Biochemist: The target is the protein component of ribonuclease P from Deferribacterales: MNQRLKSSERLKKKSDYLKVLRGKKCAGRLITVYWNACDCEQSRFGFITGKKVSKKAVDRNRLRRYFKEFCRKNKSLFPAKRDFVFRALPGAGKASHDEIDNEALRLVEKIASEIPADRTY

The starting design is a 93-residue minibinder: NKFARMLGIALRNMNIAMAEGHAAEVLKGIVENIEEIRKDAEVSEESLEEVDKLVARGKATQKIKDPKEREKEERKFIKQGRKLVEQVERESQ

Predicted complex (target, then binder):
């Protein structure tokens, strides 16, 4: 079901952001995704779009919206019990929605491949 | 093929959840995501039928109360899903 990200699924506090930013990361050309394991009921998502990406707030808000939509539509593609922060890189300012989606999918695929799974299953 | 990639990731996450002891908590969401990505899947009609069978297994597995019996069915769900990824990859060449 495609639903809005709930408030409980959003990282809000700066301290929570900082913990994730000090954790693991997976970088592409347009996006870096930071992630950290958490003892949480559900995974949470945070988003960073700085002025180096675009001077226009409209562009930064559009990118943040693209990230939110990707996470909302694809929650089960993210490993459970983890916090994630999407950070836009300077090249993202001119990127299309499709370019953002394709890179986000590739990064999530890589993140999942880096987390140990029990091979006996 | 985008469907095969997304299904593969979802199955990987199910595997991670099994290893970490919370597969039952994530299975419903994974089945719902498979239903969602099926809507726009560019796959054969044979593969669409296999998606429907996979979803049905996932839903039946959610109803199992016994943890050991449920775990067996979760493993079958993953195995069936991986065969479907391979099938879609073969037909996409």
């Amino acid at each position: 079901m495609n639903q809005r990200l709930k408030s409980s699924e959003r990282l809000k506090k700066k301290s929570d952001y900082l913990k994730v930013l000090r954790g693991k990361k997976c970088a592409g050309r347009l996006i870096t995704v930071y992630w950290n394991a958490c003892d949480c009921e559900q995974s949470r998502f945070g988003f960073i779009t700085g002025k180096k990406v675009s001077k226009k707030a409209v562009d930064r808000n559009r990118l943040r919206r693209y990230f939110k939509e990707f996470c909302r539509k694809n929650k089960s593609l993210f490993p459970a019990k983890r916090d994630f922060v999407f950070r836009a890189l300077p090249g993202a300012g001119k990127a299309s929605h499709d370019e953002i989606d394709n890179e986000a999918l590739r990064l999530v695929e890589k993140i999942a491949s880096e987390i140990p799974a029990d091979r006996t299953y | 093929n985008k469907f095969a990639r997304m299904l593969g990731i979802a199955l990987r996450n199910m595997n991670i959840a099994m290893a970490e002891g919370h597969a039952a908590e994530v299975l419903k969401g994974i089945v719902e995501n498979i239903e969602e990505i099926r809507k726009d899947a560019e796959v054969s009609e044979e593969s669409l039928e296999e998606v429907d069978k996979l979803v049905a297994r996932g839903k039946a597995t959610q109803k199992i109360k016994d943890p050991k019996e449920r775990e067996k069915e979760e493993r079958k769900f993953i195995k069936q899903g991986r065969k479907l990824v391979e099938q879609v990859e073969r037909e996409s060449q």

Where do they meet?

Structural biologist: The binder's first helix lies across the target's Leu77, Pro79, Leu105 and Ala112, reaching a loop near the target's C-terminus. Its second helix meets the target's Ser76 and Lys81. All structures and binding effects here are computed, not measured.

Biochemist: What does replacing the binder's Arg82 with Lys do?

Structural biologist: Predicted binding is essentially unchanged. Neither side chain, on helix 4, holds a steady contact with the target. The starting sequence remains the working design.

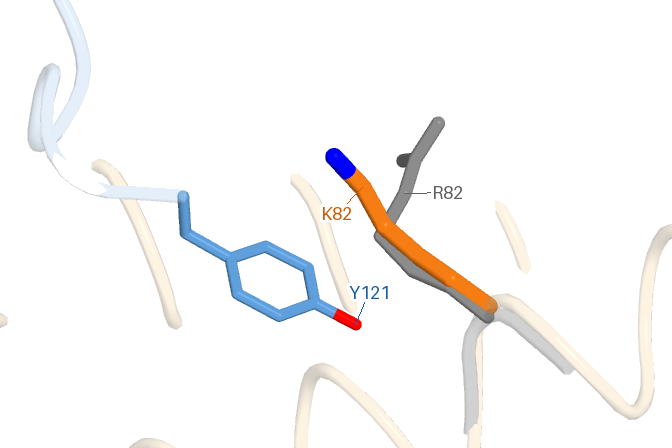
Arg82 to Lys near the target's Tyr121, with old side chains gray, new ones orange and target residues blue. These views use one predicted model apiece and draw its polar contacts as dashes; only those that persist from model to model count as bonds in the text.

Biochemist: And Glu20 to Arg with Asn33 to Asp?

Structural biologist: A large predicted loss. Originally, Glu20 on helix 1 forms a salt bridge with the target's Arg82, and Asn33 on helix 2 rests against the target's Ser76. The variant has no reliable placement. Charge repulsion at position 20 is plausible, but either replacement could contribute.

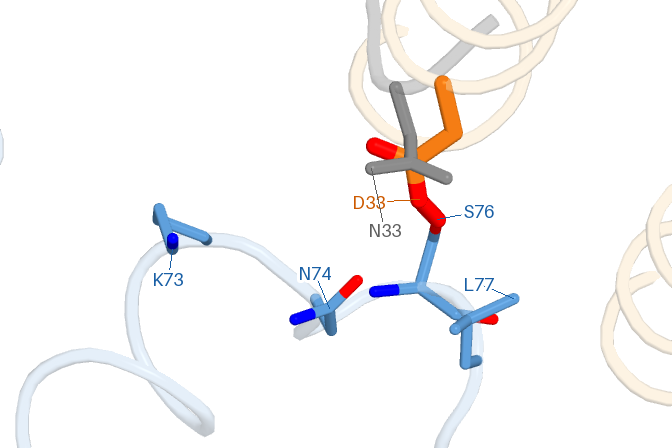
Asn33 to Asp, with the target's Lys73, Asn74, Ser76 and Leu77.

Biochemist: Glu20 to Pro alone?

Structural biologist: The predicted loss is large. The salt bridge goes, the binder shifts, and Pro20 meets the target's Tyr121. Despite new contacts elsewhere, helix 1 loses packing on the target's Pro79 and Ala112. Proline also disrupts helices, so charge may be only part of the explanation.

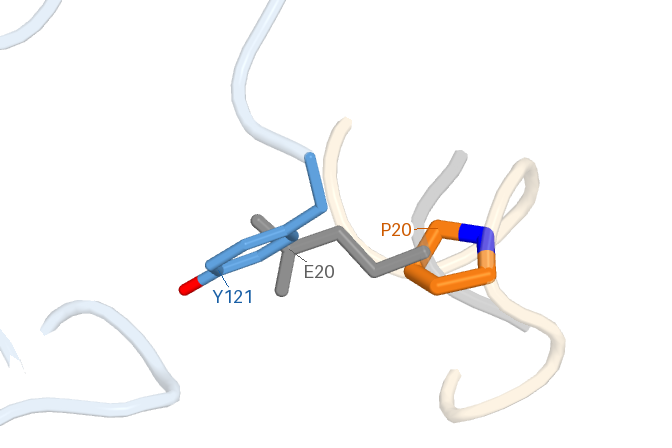
Glu20 to Pro near the target's Tyr121, with the old binder overlaid on the new pose.

Biochemist: What about Arg5 to Val with Glu20 to Phe?

Structural biologist: This brings a large predicted loss, with no dependable binding position. Arg5, on helix 1, had packed against the target's Leu105 and paired with its Glu109. Neither new side chain can form a salt bridge, and their effects cannot be separated.

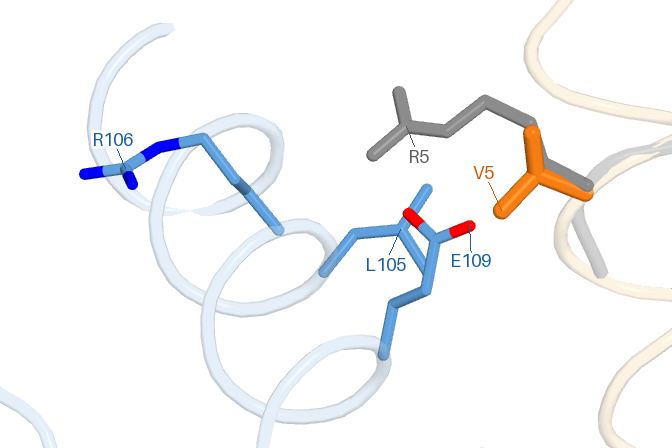
Arg5 to Val, with the target's Leu105, Arg106 and Glu109.

Biochemist: Gly29 to Ala?

Structural biologist: The prediction hardly moves. Either residue, on helix 2, only grazes the target's Ser76, so the methyl group seems to add little. Gly29 stays.

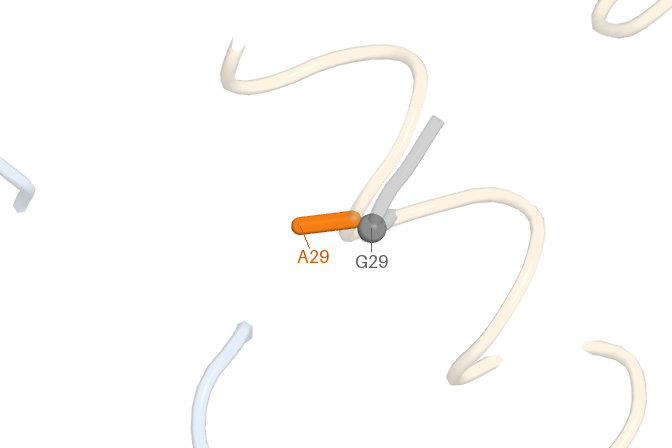
Gly29 to Ala, with no target residue close enough to draw.

Biochemist: Lys2 to Arg with Arg5 to Leu?

Structural biologist: Together they give a predicted gain and enter the working design. At the start of helix 1, Arg2 keeps lysine's contact with the target's Leu105 and adds a hydrogen bond to its Asn102. Leu5 gives up the salt bridge but packs against the target's Leu105 and Glu109. Either the new bond or the nonpolar packing could be responsible.

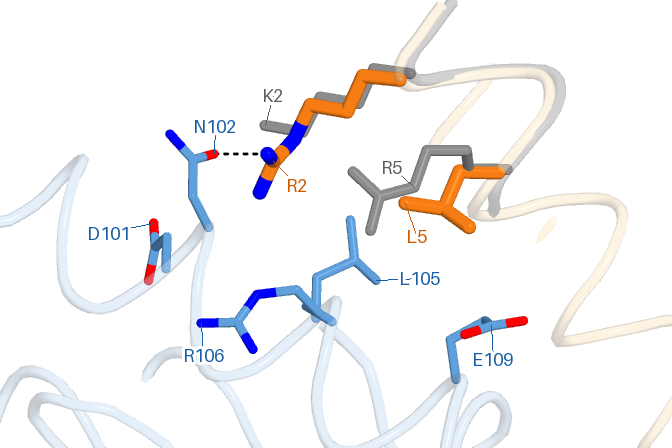
Lys2 to Arg and Arg5 to Leu, with the target's Asn102, Leu105 and Glu109.

Biochemist: Ala10 to Leu?

Structural biologist: A predicted gain, which is carried forward. From helix 1, alanine scarcely reaches the target's Ser76 and Leu77, whereas leucine nestles against both, probably filling spare space. The binder's Asn33 also acquires a hydrogen bond to the Ser76 backbone.

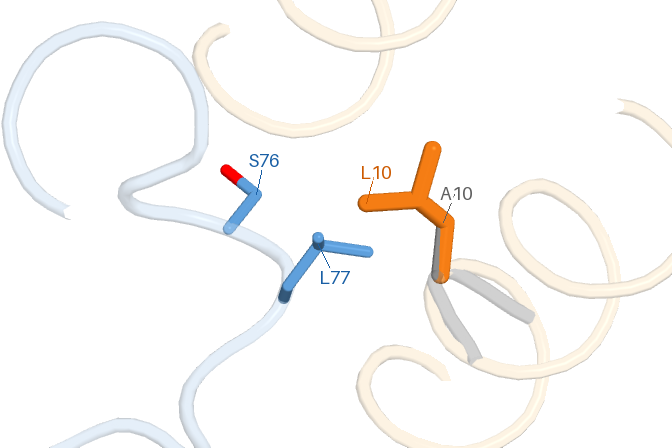
Ala10 to Leu, with the target's Ser76 and Leu77.

Biochemist: Glu20 to Trp with Glu36 to Lys?

Structural biologist: The pair produces a large predicted loss, and the binder's position becomes uncertain. Glu36, on helix 2, had only skimmed the target's Asn2 and Lys73. That makes losing the Glu20 salt bridge the likelier cause, though this variant does not isolate it.

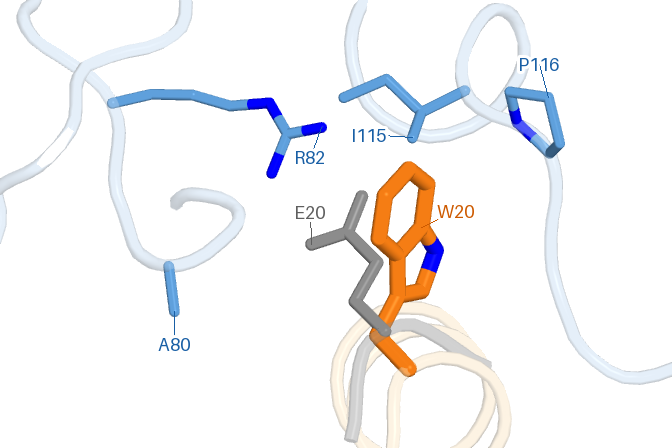
Glu20 to Trp, overlaid on the earlier pose, with the target's Ala80, Arg82, Ile115 and Pro116.

Biochemist: Arg75 to Glu?

Structural biologist: No real change is predicted, so Arg75 stays. From helix 4, arginine pairs with the target's Asp118 and touches its Thr120. Glutamate makes no lasting contact, and the binder's Asn15 and Ala19 also lose contacts with Asp118. This edge of the site apparently contributes little.

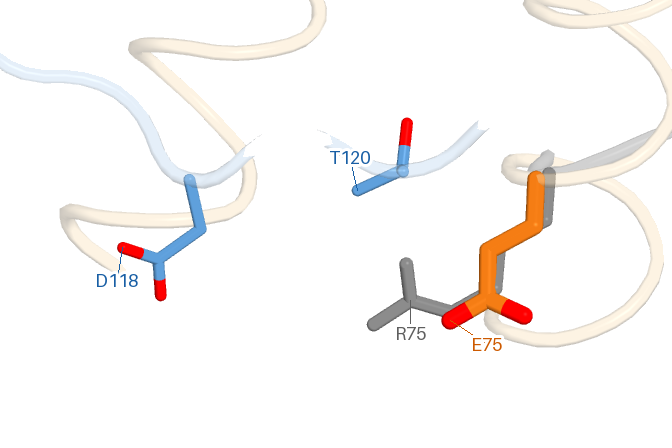
Arg75 to Glu, with the target's Asp118 and Thr120.

Biochemist: Asn33 to Gln?

Structural biologist: This is a predicted gain, and Gln33 joins the working design. It keeps asparagine's packing on the target's Asn74 and Ser76 and the bond to the Ser76 backbone. Its extra methylene probably enables the new hydrogen bond to the target's Lys73 backbone. Elsewhere, the binder's Ile30 loses a bond to Ser76, while its Arg75 gains one to the target's Thr120.

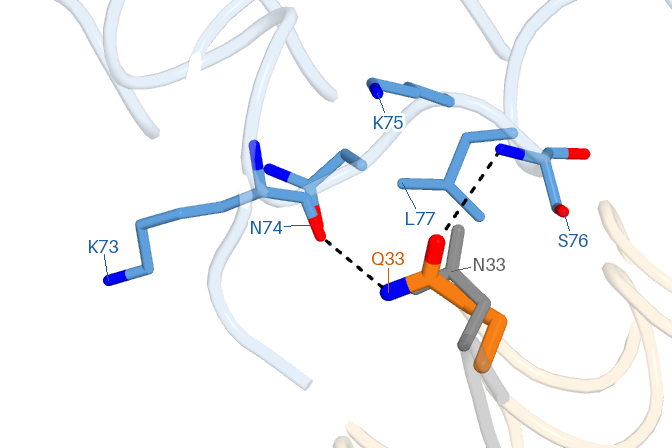
Asn33 to Gln, with the target's Lys73, Asn74 and Ser76.

Biochemist: Asn13 to Gln?

Structural biologist: Here the result is a predicted loss. Asn13, midway along helix 1, hydrogen-bonds to the backbone of the target's Ser76 and Leu77. Glutamine packs more widely, against the target's Leu77, Phe78 and Pro79, but loses the Ser76 bond. The shorter amide seems better spaced for this backbone.

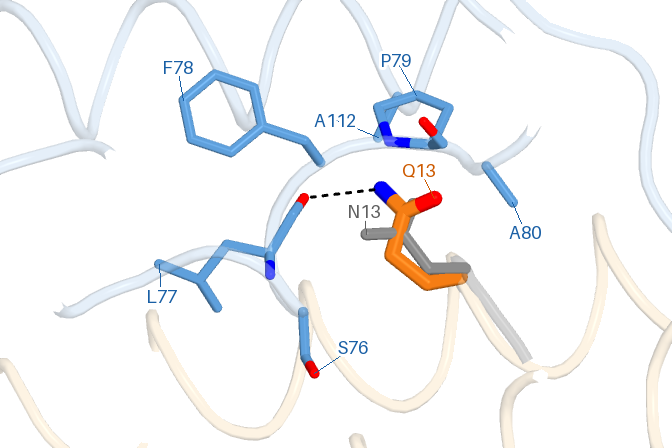
Asn13 to Gln, with the target's Ser76, Leu77, Phe78 and Pro79.

Biochemist: Leu10 to Lys with Arg75 to Gln?

Structural biologist: A large loss is predicted. Lys10 still lies against the target's Ser76 and Leu77 and even bonds to Ser76, but the binder's Gly29 and Gln33 lose bonds to the target's Ser76 and Lys73, respectively. Gln75 trades the target's Asp118 and Thr120 for its Tyr121. Since position 75 tolerated glutamate, I suspect the charge beside Leu77, without proof.

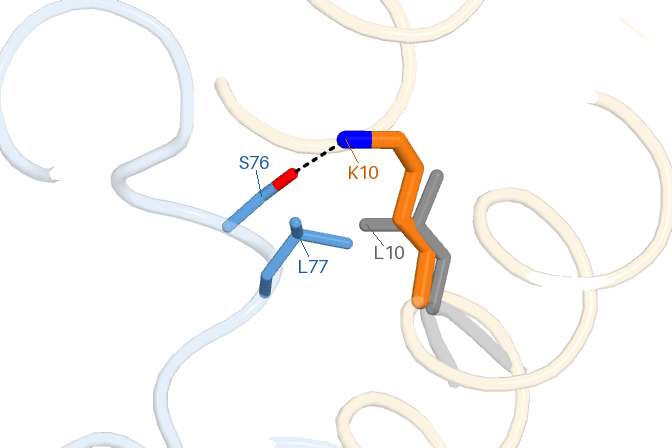
Leu10 to Lys, with the target's Ser76 and Leu77.

Biochemist: Ile9 to Gly with Glu20 to Gln?

Structural biologist: That gives a large predicted loss and no trustworthy arrangement. Ile9, on helix 1, had packed against the target's Leu77 and Glu109. Glycine removes that side chain and tends to loosen helices, while glutamine lacks the charge to pair with the target's Arg82. Both could matter.

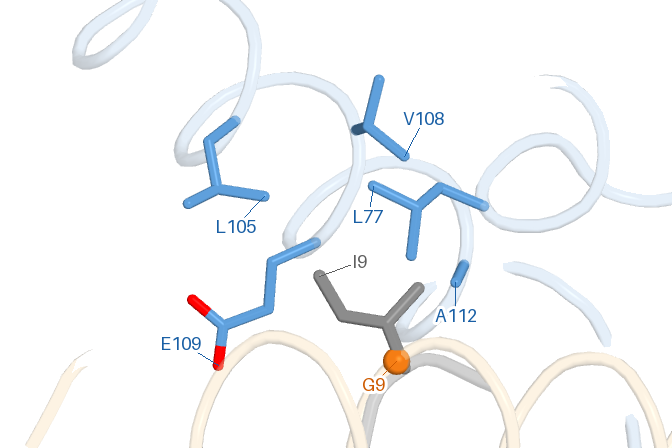
Ile9 to Gly, overlaid on the earlier pose, with the target's Leu77, Leu105 and Glu109.

Biochemist: Ile9 to Leu with Glu20 to Leu?

Structural biologist: The outcome is a predicted loss. Leu9 retains isoleucine's partners and adds the target's Val108. Leu20 touches the target's Lys81 instead of pairing with its Arg82. The binder's Glu25 also loses its bridge to Lys81, and its Met6 leaves the target's Leu77. The added packing apparently cannot compensate.

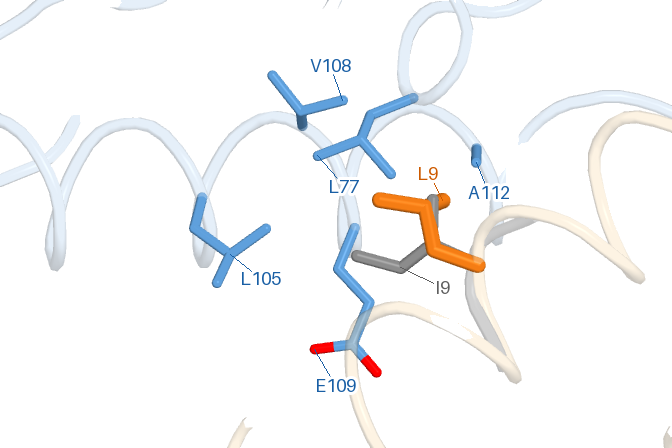
Ile9 to Leu, with the target's Leu77, Val108 and Glu109.

Biochemist: Ile16 to Asn with Glu20 to Arg?

Structural biologist: These yield a predicted loss. Ile16, on helix 1, sits against the target's Ala112, Ile115 and Ala117, whereas polar asparagine only brushes that area. Arg20 pairs with the target's Asp118 but puts positive charge near its Arg82. Poorer packing and repulsion may both contribute.

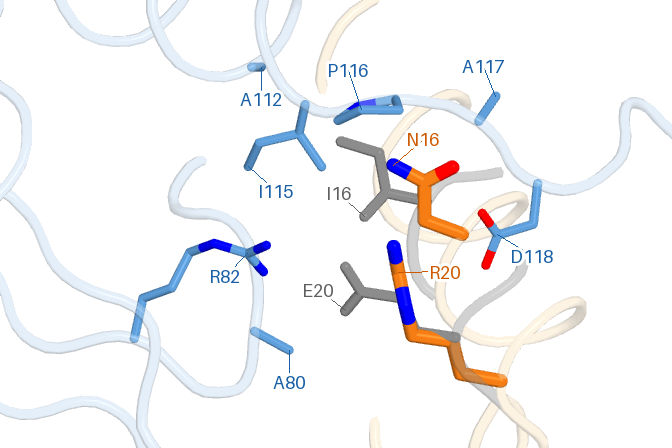
Ile16 to Asn and Glu20 to Arg, with the target's Arg82, Ala112, Ile115, Ala117 and Asp118.

Biochemist: Asn15 to Lys?

Structural biologist: Predicted binding stays about level, and Asn15 is retained. On helix 1 it contacts the target's Asp118 and Tyr121, while lysine makes only glancing contact with that loop. The binder's Arg75 and Ile78 also let go of the loop, at no evident cost.

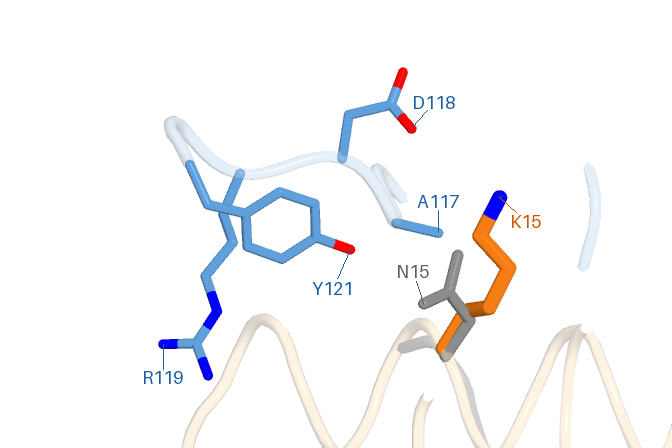
Asn15 to Lys, with the target's Ala117, Asp118 and Tyr121.

Biochemist: Ile78 to Phe?

Structural biologist: There is neither predicted gain nor loss, so Ile78 stays. Both side chains lean from helix 4 onto the target's Tyr121. The binder's Gln33 loses its bond to the target's Ser76, and Arg75 its polar contacts. The contacts don't explain why this costs nothing.

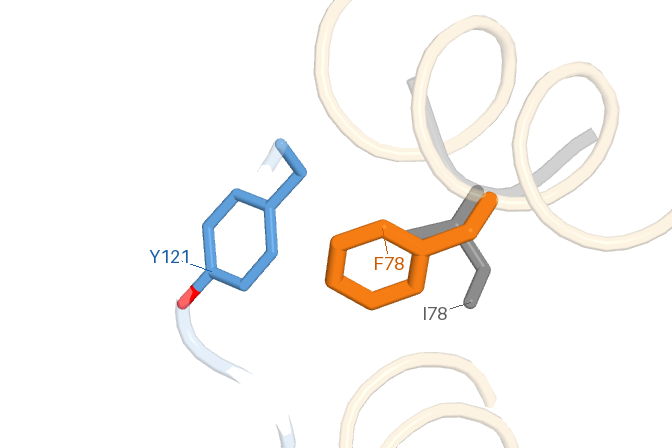
Ile78 to Phe, with the target's Tyr121.

Biochemist: Arg75 to Lys?

Structural biologist: The prediction is much the same, leaving the working design unchanged. Lysine keeps the charge but rests on the target's Tyr121 instead of bonding to its Asp118 and Thr120, again suggesting those bonds are dispensable.

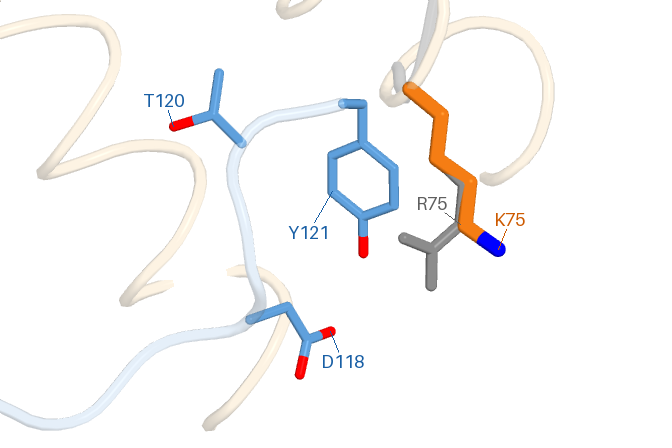
Arg75 to Lys, with the target's Asp118, Thr120 and Tyr121.

Biochemist: Glu36 to Lys with Arg75 to Met?

Structural biologist: No appreciable difference is predicted, and neither is kept. Glu36 just grazes the target's Met1, whereas Lys36 bonds to its Lys73 backbone. Met75 exchanges arginine's polar contacts for the target's Tyr121, and helix 1 sheds some contacts. Tolerance of Lys36 here points toward Trp20 in the earlier pairing.

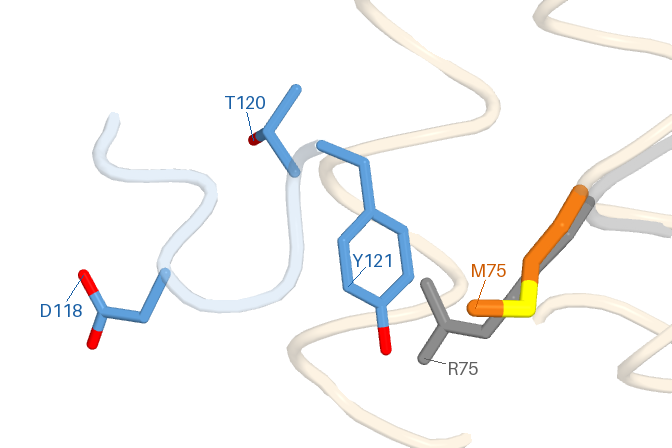
Arg75 to Met, with the target's Asp118, Thr120 and Tyr121.

Biochemist: Which design is best overall?

Structural biologist: The one combining Lys2 to Arg, Arg5 to Leu, Ala10 to Leu and Asn33 to Gln. It shows a large predicted gain over the start, with a confidently modelled interface: NRFALMLGILLRNMNIAMAEGHAAEVLKGIVEQIEEIRKDAEVSEESLEEVDKLVARGKATQKIKDPKEREKEERKFIKQGRKLVEQVERESQ

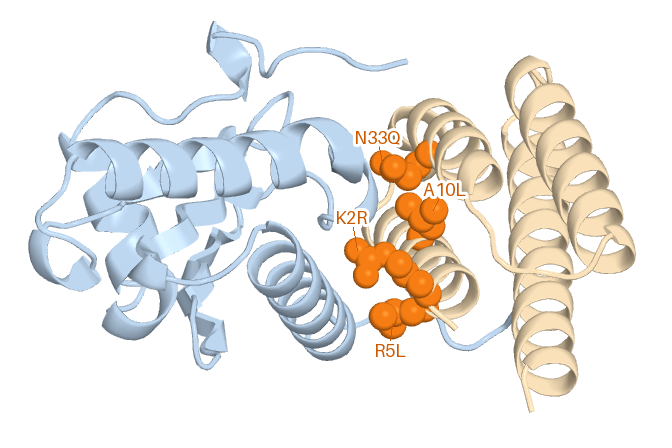
The final complex, with the target pale blue, the binder pale orange and changed side chains as orange spheres.

Biochemist: What does this target want from a binder?

Structural biologist: The predictions favor a nonpolar face on helix 1, with Leu5, Met6, Ile9, Leu10 and Ile16 covering the target's Leu77, Leu105 and Ala112 region. Arg2 accompanies Leu5, though they are only assessed together. The target's backbone from Lys73 to Leu77 suits amides of particular lengths: asparagine at binder position 13 and glutamine at 33.

They also favor keeping Glu20 opposite the target's Arg82. Every variant lacking it shows a predicted loss, although only proline is tried alone. Glycine at 9, lysine at 10 and asparagine at 16 look worth avoiding, on evidence from paired replacements. Changes at binder positions 15, 29, 36, 75, 78 and 82 offer little predicted benefit.